# Editing an antibody Fv against a Clostridioides difficile DUF4250 protein

The target was a DUF4250 domain-containing protein from Clostridioides difficile.

Target sequence: MDRYTFDNLPIKEQIQYINNKLLEGNTLTNTCKDIGIGRTTIRNRFKQHGYEFNPTKKLYISIIEVVELESSSKVVRATLAMTIL

Starting Fv, numbered sequentially along each chain: VH: EVQLQESGPSLVKPSQTLSLTCSVTGDSVTSGMWSWIRKFPGNKLEYMGYINPDGDTRYHPSLKSRISITRDTSKNQYYLQLNSVTTEDTATYYCARGSMEYWGQGTSVTVSS VL: DIVLTQSPATLSVTPGDSVSLSCRASQSVSKYLHWYQQKSHESPRLLIKYATTLMSGIPSRFSGSGSGTDFTLSINSVETEDFGMYFCQQLGKFPGTFGGGTKLEIK

The predicted pose of the binder on its target:
């Protein structure tokens, strides 16, 4: 995807695009290289919108939603971690 | 509501630098992609370039040697500089937010001796 | 640069007619195409984003279709307020080029 096209996407679609590339087996490094964007730029941009890389799932997930579910002390955490608002 | 307003000279002499300001209200110039577009006589539109949230810029290849887009976050403004203008740079200049939902009203610039 | 060819250049119609405006790209731009309306002495107005998504506040008589290289803006039952210039813009590859426009005018 051209950097211009990517930067014009709404932030949730940017995150979904990156996560889809990761789920296809691409590395973050190669995905960012193909777009022409720095990994640090992606990390900082997504963090400003409440998303961080989860090393267990190997995806960007919402921090706020995961924290709220884990504090309710039970059951199904992983399902909400992949929910887009 | 996001609002954009262009300001600058309406007449510039050939070989001078055209300098335009876009004043933004309702959003931060650091939170989105901000563009300059111009419309020539005869209704031809040209996308001149943009500045993204990171401060990176991209310019139309035909303008790359003489265009600069910058911003001032304290004033919530972004700027166009176009060096070494000719009569062919006569156009209406627009600033716009990157999604192109929000456009300024446009400012007419004539390049004439 | 990706060239966008709009046709026809001028379209003369009577209010109530239904019309289709064409935009053809020199290479695929996927869904990354916008449609604008511009009336005299006004700024462009975004009608359709990403080929098919109608912008809020735009009448439902406007619709967009296509992907890749061939795109269509359709106006069902043209109203007098619809006369003016229509432009397509591609966002698939920088620079985000515009088409030459179609003038929609009263017959």
């Amino acid at each position: 995807m051209d950097r211009y096209t990517f930067d014009n996407l709404p932030i949730k679609e940017q995150i979904q695009y990156i996560n889809n590339k990761l789920l296809e087996g691409n590395t973050l490094t190669n995905t960012c290289k193909d777009i022409g964007i720095g990994r640090t730029t992606i990390r900082n941009r997504f963090k400003q919108h409440g998303y961080e890389f989860n090393p267990t799932k190997k995806l960007y997930i919402s921090i706020i939603e995961v924290v709220e579910l884990e504090s309710s002390s039970k059951v199904v955490r992983a399902t909400l971690a992949m929910t887009i608002l | 509501e996001v609002q954009l307003q262009e300001s600058g000279p309406s007449l510039v002499k050939p070989s001078q630098t055209l300098s335009l300001t876009c004043s933004v209200t309702g959003d931060s110039v650091t939170s989105g992609m901000w563009s300059w577009i111009r419309k020539f006589p005869g209704n031809k539109l040209e996308y001149m370039g943009y500045i993204n949230p990171d401060g990176d810029t991209r310019y139309h290849p035909s303008l790359k040697s003489r265009i600069s887009i910058t911003r001032d976050t304290s004033k919530n403004q972004y700027y166009l500089q176009l060096n070494s203008v000719t009569t062919e740079d006569t156009a209406t200049y627009y600033c716009a937010r990157g999604s192109m939902e929000y456009w300024g009203q446009g400012t007419s610039v004539t390049v004439s001796s | 640069d990706i060239v966008l060819t709009q046709s026809p250049a001028t379209l003369s119609v009577t209010p109530g007619d239904s019309v289709s405006l064409s935009c053809r790209a020199s290479q695929s731009v996927s869904k990354y195409l916008h449609w604008y309306q511009q009336k005299s002495h006004e700024s462009p107005r975004l009608l359709i984003k990403y080929a098919t998504t109608l912008m809020s506040g735009i009448p439902s008589r406007f619709s967009g279709s296509g992907s890749g290289t061939d795109f269509t803006l359709s106006i069902n039952s043209v109203e007098t307020e619809d006369f003016g210039m229509y432009f397509c813009q591609q966002l698939g590859k920088f620079p985000g080029t515009f088409g030459g426009g179609t003038k929609l005018e009263i017959k």

Every structure and binding outcome here was predicted, and nothing was measured in the lab.

## Design 1: VH P53S and VL Q89E

With VH P53S and VL Q89E, the Fv ranked better than the start. In CDR-H2, VH Pro53 had made no consistent contact, while the serine grazed target Arg45. In CDR-L3, VL Glu89 sat at the edge of target Tyr4, as the glutamine had. Such faint contacts did not explain the gain, and neither edit could be credited alone. This became the working design.

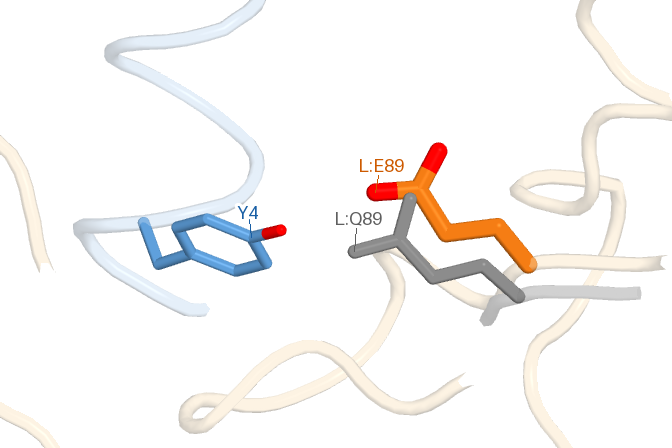
VL Q89E beside target Tyr4, with the old side chain in gray, the new one in orange and the target in blue. Each close-up shows one of several predicted models, with close polar atoms joined by dashes; the text counts only contacts that most of the models share.

## Design 2: VH N52I, D54V and R58Y

The CDR-H2 edits VH N52I, D54V and R58Y brought a large predicted loss. VH Asn52 had hydrogen-bonded to target Asp7, and VH Arg58 had formed a salt bridge with target Asp2. VH Asp54 had rested on target Thr41 and paired with target Arg45. The variant could not be placed reliably, but its more hydrophobic side chains probably suited this charged surface poorly.

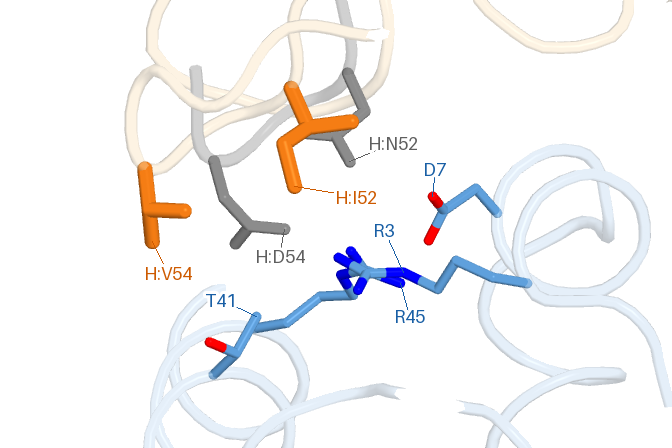
VH N52I and D54V with target Arg3, Asp7, Thr41 and Arg45.

## Design 3: VH S99H, VL Y50F and VL F94P

Combining VH S99H with VL Y50F and F94P was strongly disfavored by the calculation. Beforehand, VH Ser99 in CDR-H3 had brushed target Asn8, VL Tyr50 in CDR-L2 had lain against target Leu9, and VL Phe94 in CDR-L3 had pressed on target Tyr4. No dependable complex emerged. Losing an aromatic partner of target Tyr4 was one plausible cause, though any of the edits could have contributed.

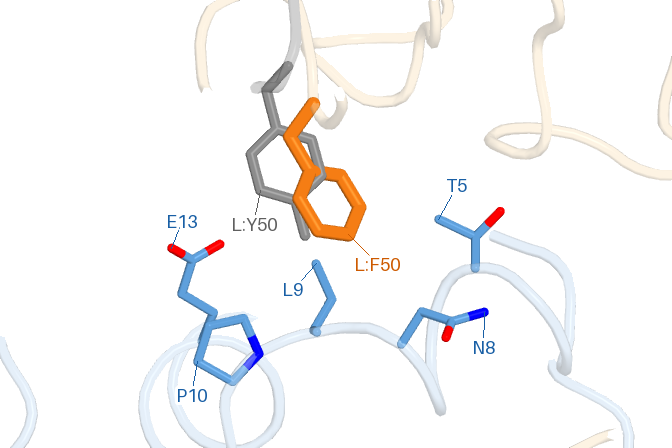
VL Y50F near target Thr5, Asn8, Leu9, Pro10 and Glu13.

## Design 4: VH Y50R and D54V

The design carrying VH Y50R and D54V ranked far worse than the working design. It gave up the VH Tyr50 ring, which had leaned on target Tyr4, and the salt bridge from VH Asp54 to target Arg45. Its binding geometry was uncertain. Both edits made CDR-H2 more positive, a likely mismatch with target Arg3 and Arg45.

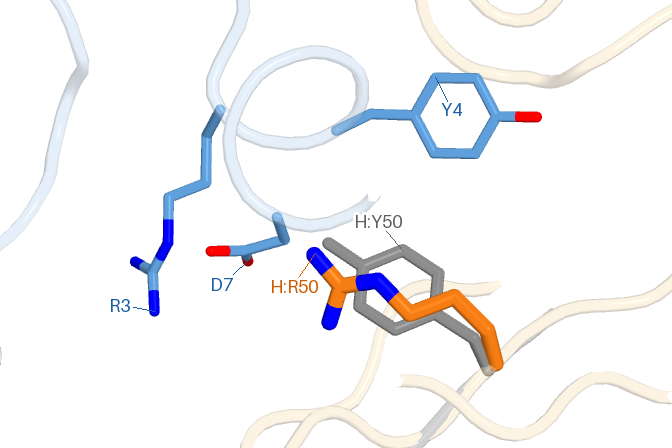
VH Y50R laid onto the earlier design's pose, with target Arg3, Tyr4 and Asp7.

## Design 5: VL G96M

VL G96M alone was expected to give a much weaker binder. VL Gly96, in CDR-L3, had only skimmed target Tyr4, and the methionine variant had no convincing placement. Glycine may have left room for the target's ring, or allowed a loop shape that methionine could not.

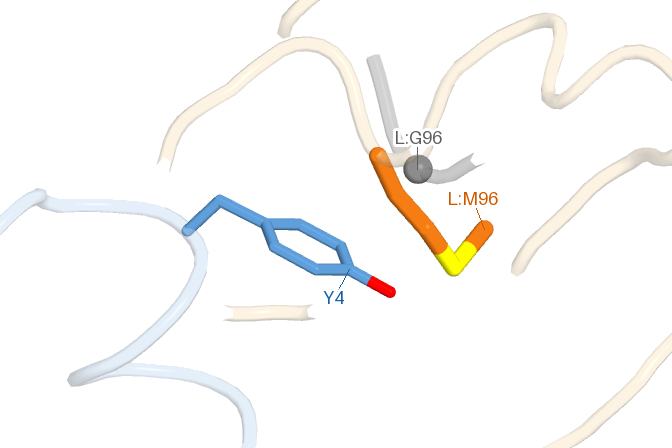
VL G96M next to target Tyr4.

## Design 6: VL Y32S

With VL Y32S, the Fv underperformed in silico by a wide margin. VL Tyr32 in CDR-L1 had packed against target Thr5, and without it the complex could not be modelled with confidence. Serine kept a hydroxyl but was probably too small to replace the ring's broad surface.

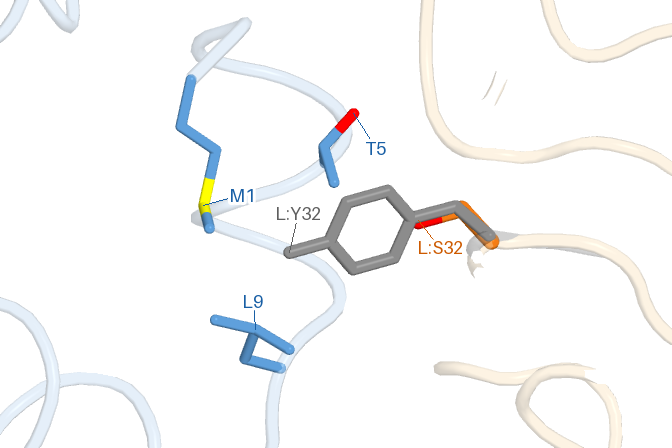
VL Y32S overlaid on the earlier design's pose, with target Met1, Thr5 and Leu9.

## Design 7: VH N52T

The single edit VH N52T produced a predicted gain. VH Asn52 had hydrogen-bonded to target Asp7, whereas the threonine packed against it. Nearby VH Tyr50 now also packed against that aspartate and hydrogen-bonded to it. The shorter threonine may have made room for the tyrosine to take over the polar role. The edit was carried forward.

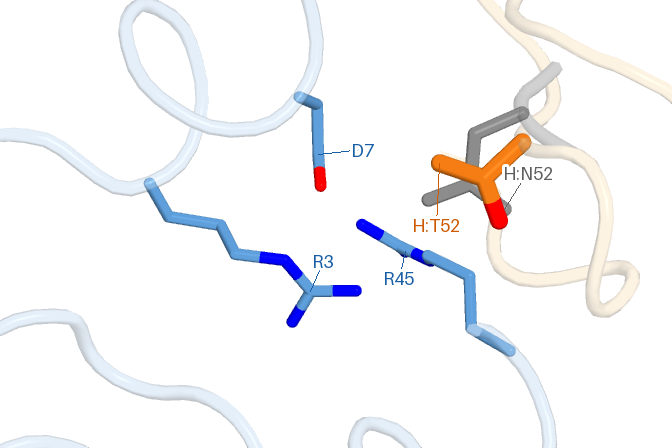
VH N52T among target Arg3, Asp7 and Arg45.

## Design 8: VH V29I, T30G and R58Q

Together, VH V29I, T30G and R58Q were favored by the calculation. In the working design, VH Arg58 had come to lie against target Arg3, putting positive charges side by side. Neutral VH Gln58 touched target Arg3 and Tyr4 only lightly, and VH Asp56 gained packing against that arginine.

In CDR-H1, neither residue at VH position 29 made a stable contact, and VH Gly30 kept the threonine's backbone hydrogen bond to target Gln48. Relief of charge repulsion was a plausible explanation, although no design isolated it. All three edits joined the working design.

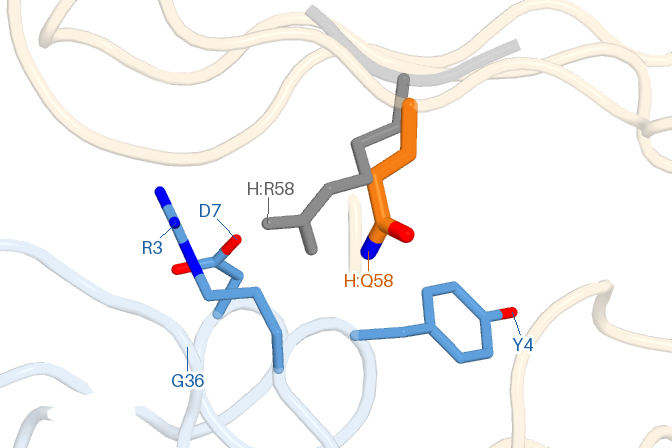
VH R58Q with target Arg3, Tyr4, Asp7 and Gly36.

## Design 9: VL E89K and K93V

VL E89K and K93V, both in CDR-L3, ranked far worse. VL Lys89 hydrogen-bonded to target Tyr4, which the glutamate had merely grazed. VL Val93 kept the old lysine's marginal contacts with target Asp2, Tyr4 and Thr5. The contacts did not account for the loss, though a positive charge in a sheltered spot may have cost more than its hydrogen bond returned.

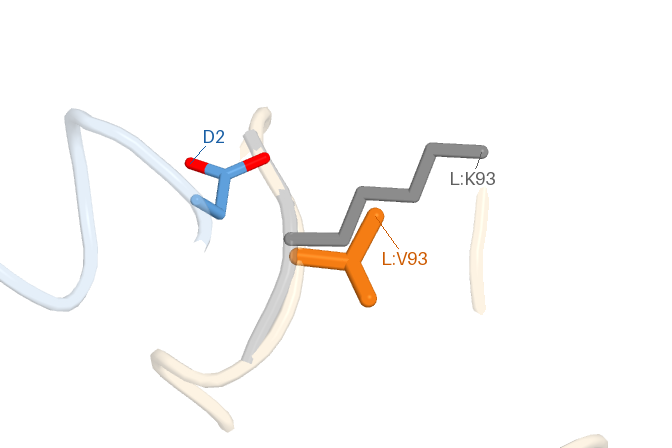
VL K93V near target Asp2.

## Design 10: VH S99I and VL Y50R

Pairing VH S99I with VL Y50R led to a steep predicted loss. The backbone of VH Ser99 had hydrogen-bonded to target Asn8, while VL Tyr50 had bonded to that asparagine's backbone. The variant's position on the target was unresolved. A branched isoleucine or a long, charged arginine could each have disturbed this close polar fit.

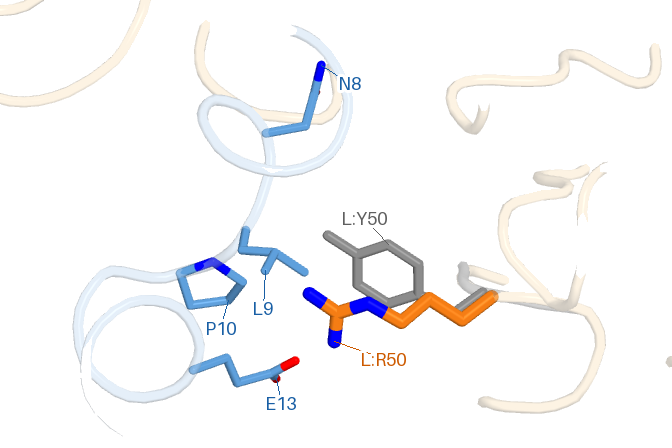
VL Y50R placed on the earlier design's pose, with target Asn8, Leu9, Pro10 and Glu13.

## Design 11: VL Y50D and G92A

The Fv with VL Y50D and G92A was expected to be a weaker binder. The hydrogen bond from VL Tyr50 to the backbone of target Asn8 disappeared, and the new aspartate sat near the likewise negative target Glu13. VL Ala92, in CDR-L3, retained the glycine's backbone hydrogen bond to target Thr5. That made the aspartate the likelier cause, without clearing the alanine.

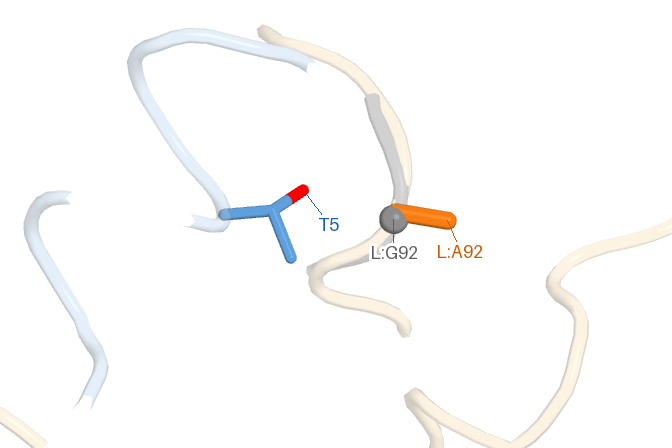
VL G92A beside target Thr5.

## Design 12: VH S31N and W34V

The CDR-H1 edits VH S31N and W34V outperformed the working design in silico. VH Ser31 had hydrogen-bonded to target His49, but the asparagine bonded to the backbone of target Asp7, Asn8 and Leu9. An amide can both donate and accept hydrogen bonds, which suits exposed backbone.

Meanwhile, the backbone bond of VH Gly30 moved from target Gln48 to His49, and VH Asp54 gained packing against target Arg45. VH position 34 had no lasting target contact before or after, although the smaller valine could have shifted the loop. Both edits were kept, their contributions unseparated.

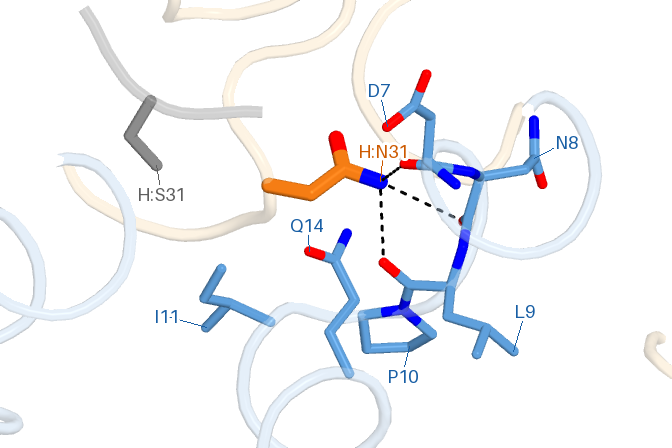
VH S31N, with the old binder laid onto the new pose, beside target Asp7, Asn8, Leu9, Pro10, Ile11 and Gln14.

## Design 13: VH D56F and VL Y32K

The calculation heavily disfavored VH D56F with VL Y32K. VH Phe56 lay against target Arg3 but could not reproduce the aspartate's salt bridge. VH Asp54 paired with that arginine instead and lost its packing against target Arg45. VL Lys32 still contacted target Thr5, though without a flat ring. Elsewhere, VH Met33 lost its packing with target Tyr4, and VH Ile29 reached target His49. The new contacts apparently did not make up for the old.

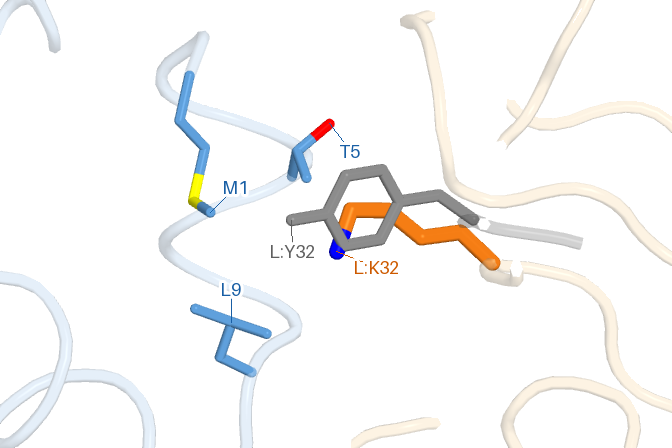
VL Y32K with target Met1, Thr5 and Leu9.

## Design 14: VH D54P and D56S

VH D54P and D56S ranked worse. VH Pro54 rested on target Asn44, giving up the aspartate's contact with target Thr41 and salt bridge to target Arg45. VH Ser56 held target Arg3 by a hydrogen bond in place of a salt bridge. VH Ser53 gained hydrogen bonds to target Arg45 and Gln48, while VH Met33 lost its packing with target Asp7. Neutral bonds seemed an incomplete substitute for charge pairing.

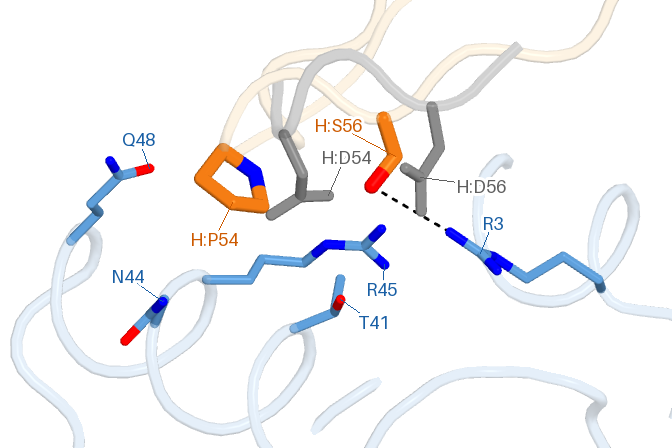
VH D54P and D56S with target Arg3, Thr41, Asn44, Arg45 and Gln48.

## Design 15: VH G30W, VH T52Q and VL G92N

VH G30W and T52Q, combined with VL G92N, gave a large predicted loss. VH Trp30 only brushed target His49, where the glycine had made a backbone hydrogen bond. VH Gln52 stayed against target Asp7 and also reached Arg45, and VL Asn92 kept the backbone bond to target Thr5.

VH Asp54 traded its packing on target Arg45 for polar bonds to target Arg3 and Thr41, and VH Ser99 gained a hydrogen bond to target Asn8. However, VH Asn31 lost its bonds to the backbone of target Asn8 and Leu9, suggesting that the added bulk displaced CDR-H1.

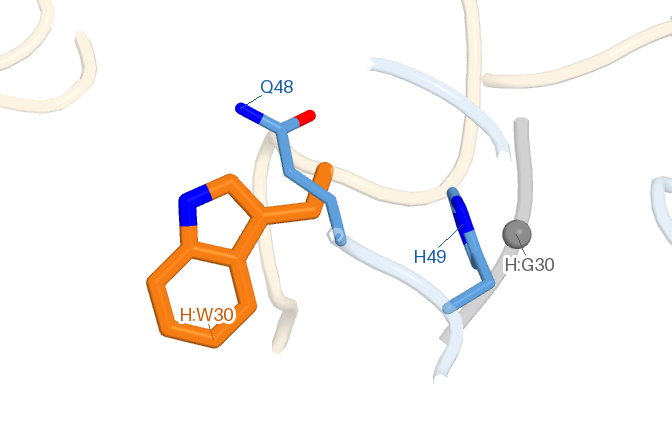
VH G30W, with the old binder laid onto the new pose, near target Gln48 and His49.

## The best design

Design 12 was the overall best, ranking far better than the start with a confidently predicted interface. It carried VH V29I, T30G, S31N, W34V, N52T, P53S and R58Q, plus VL Q89E.

Its sequence: VH: EVQLQESGPSLVKPSQTLSLTCSVTGDSIGNGMVSWIRKFPGNKLEYMGYITSDGDTQYHPSLKSRISITRDTSKNQYYLQLNSVTTEDTATYYCARGSMEYWGQGTSVTVSS VL: DIVLTQSPATLSVTPGDSVSLSCRASQSVSKYLHWYQQKSHESPRLLIKYATTLMSGIPSRFSGSGSGTDFTLSINSVETEDFGMYFCEQLGKFPGTFGGGTKLEIK

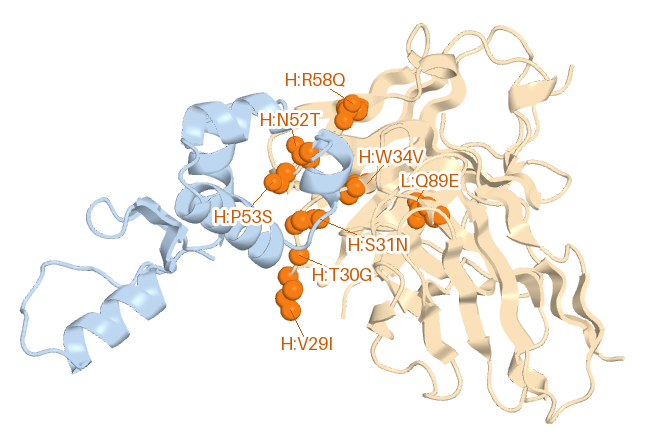
The whole final complex, with the target in pale blue, the binder in pale orange and side chains that differ from the start as orange spheres.

## What this target wants

The predictions favored aromatic and hydrophobic packing around target Tyr4, supplied by VH Met33, Tyr47 and Tyr50 and by VL Leu91 and Phe94. Target Thr5 took the ring of VL Tyr32 and backbone hydrogen bonds from VL Leu91 and Gly92. Single edits supported tyrosine over serine at VL 32 and glycine over methionine at VL 96.

Along target Asp7 to Pro10, they favored compact polar residues at VH Asn31, Thr52 and Ser99, with tyrosine at position 50 of both chains. Of these, only the threonine was tested alone. Target Arg3 and Arg45 were best matched by the acidic VH Asp56 and Asp54, with neutral VH Gln58 nearby.

The calculation disfavored designs that removed those aspartates or the contacting rings, put like charges together, or added bulk at VH 30, VH 99 or VL 92, though most of that evidence came from combined edits.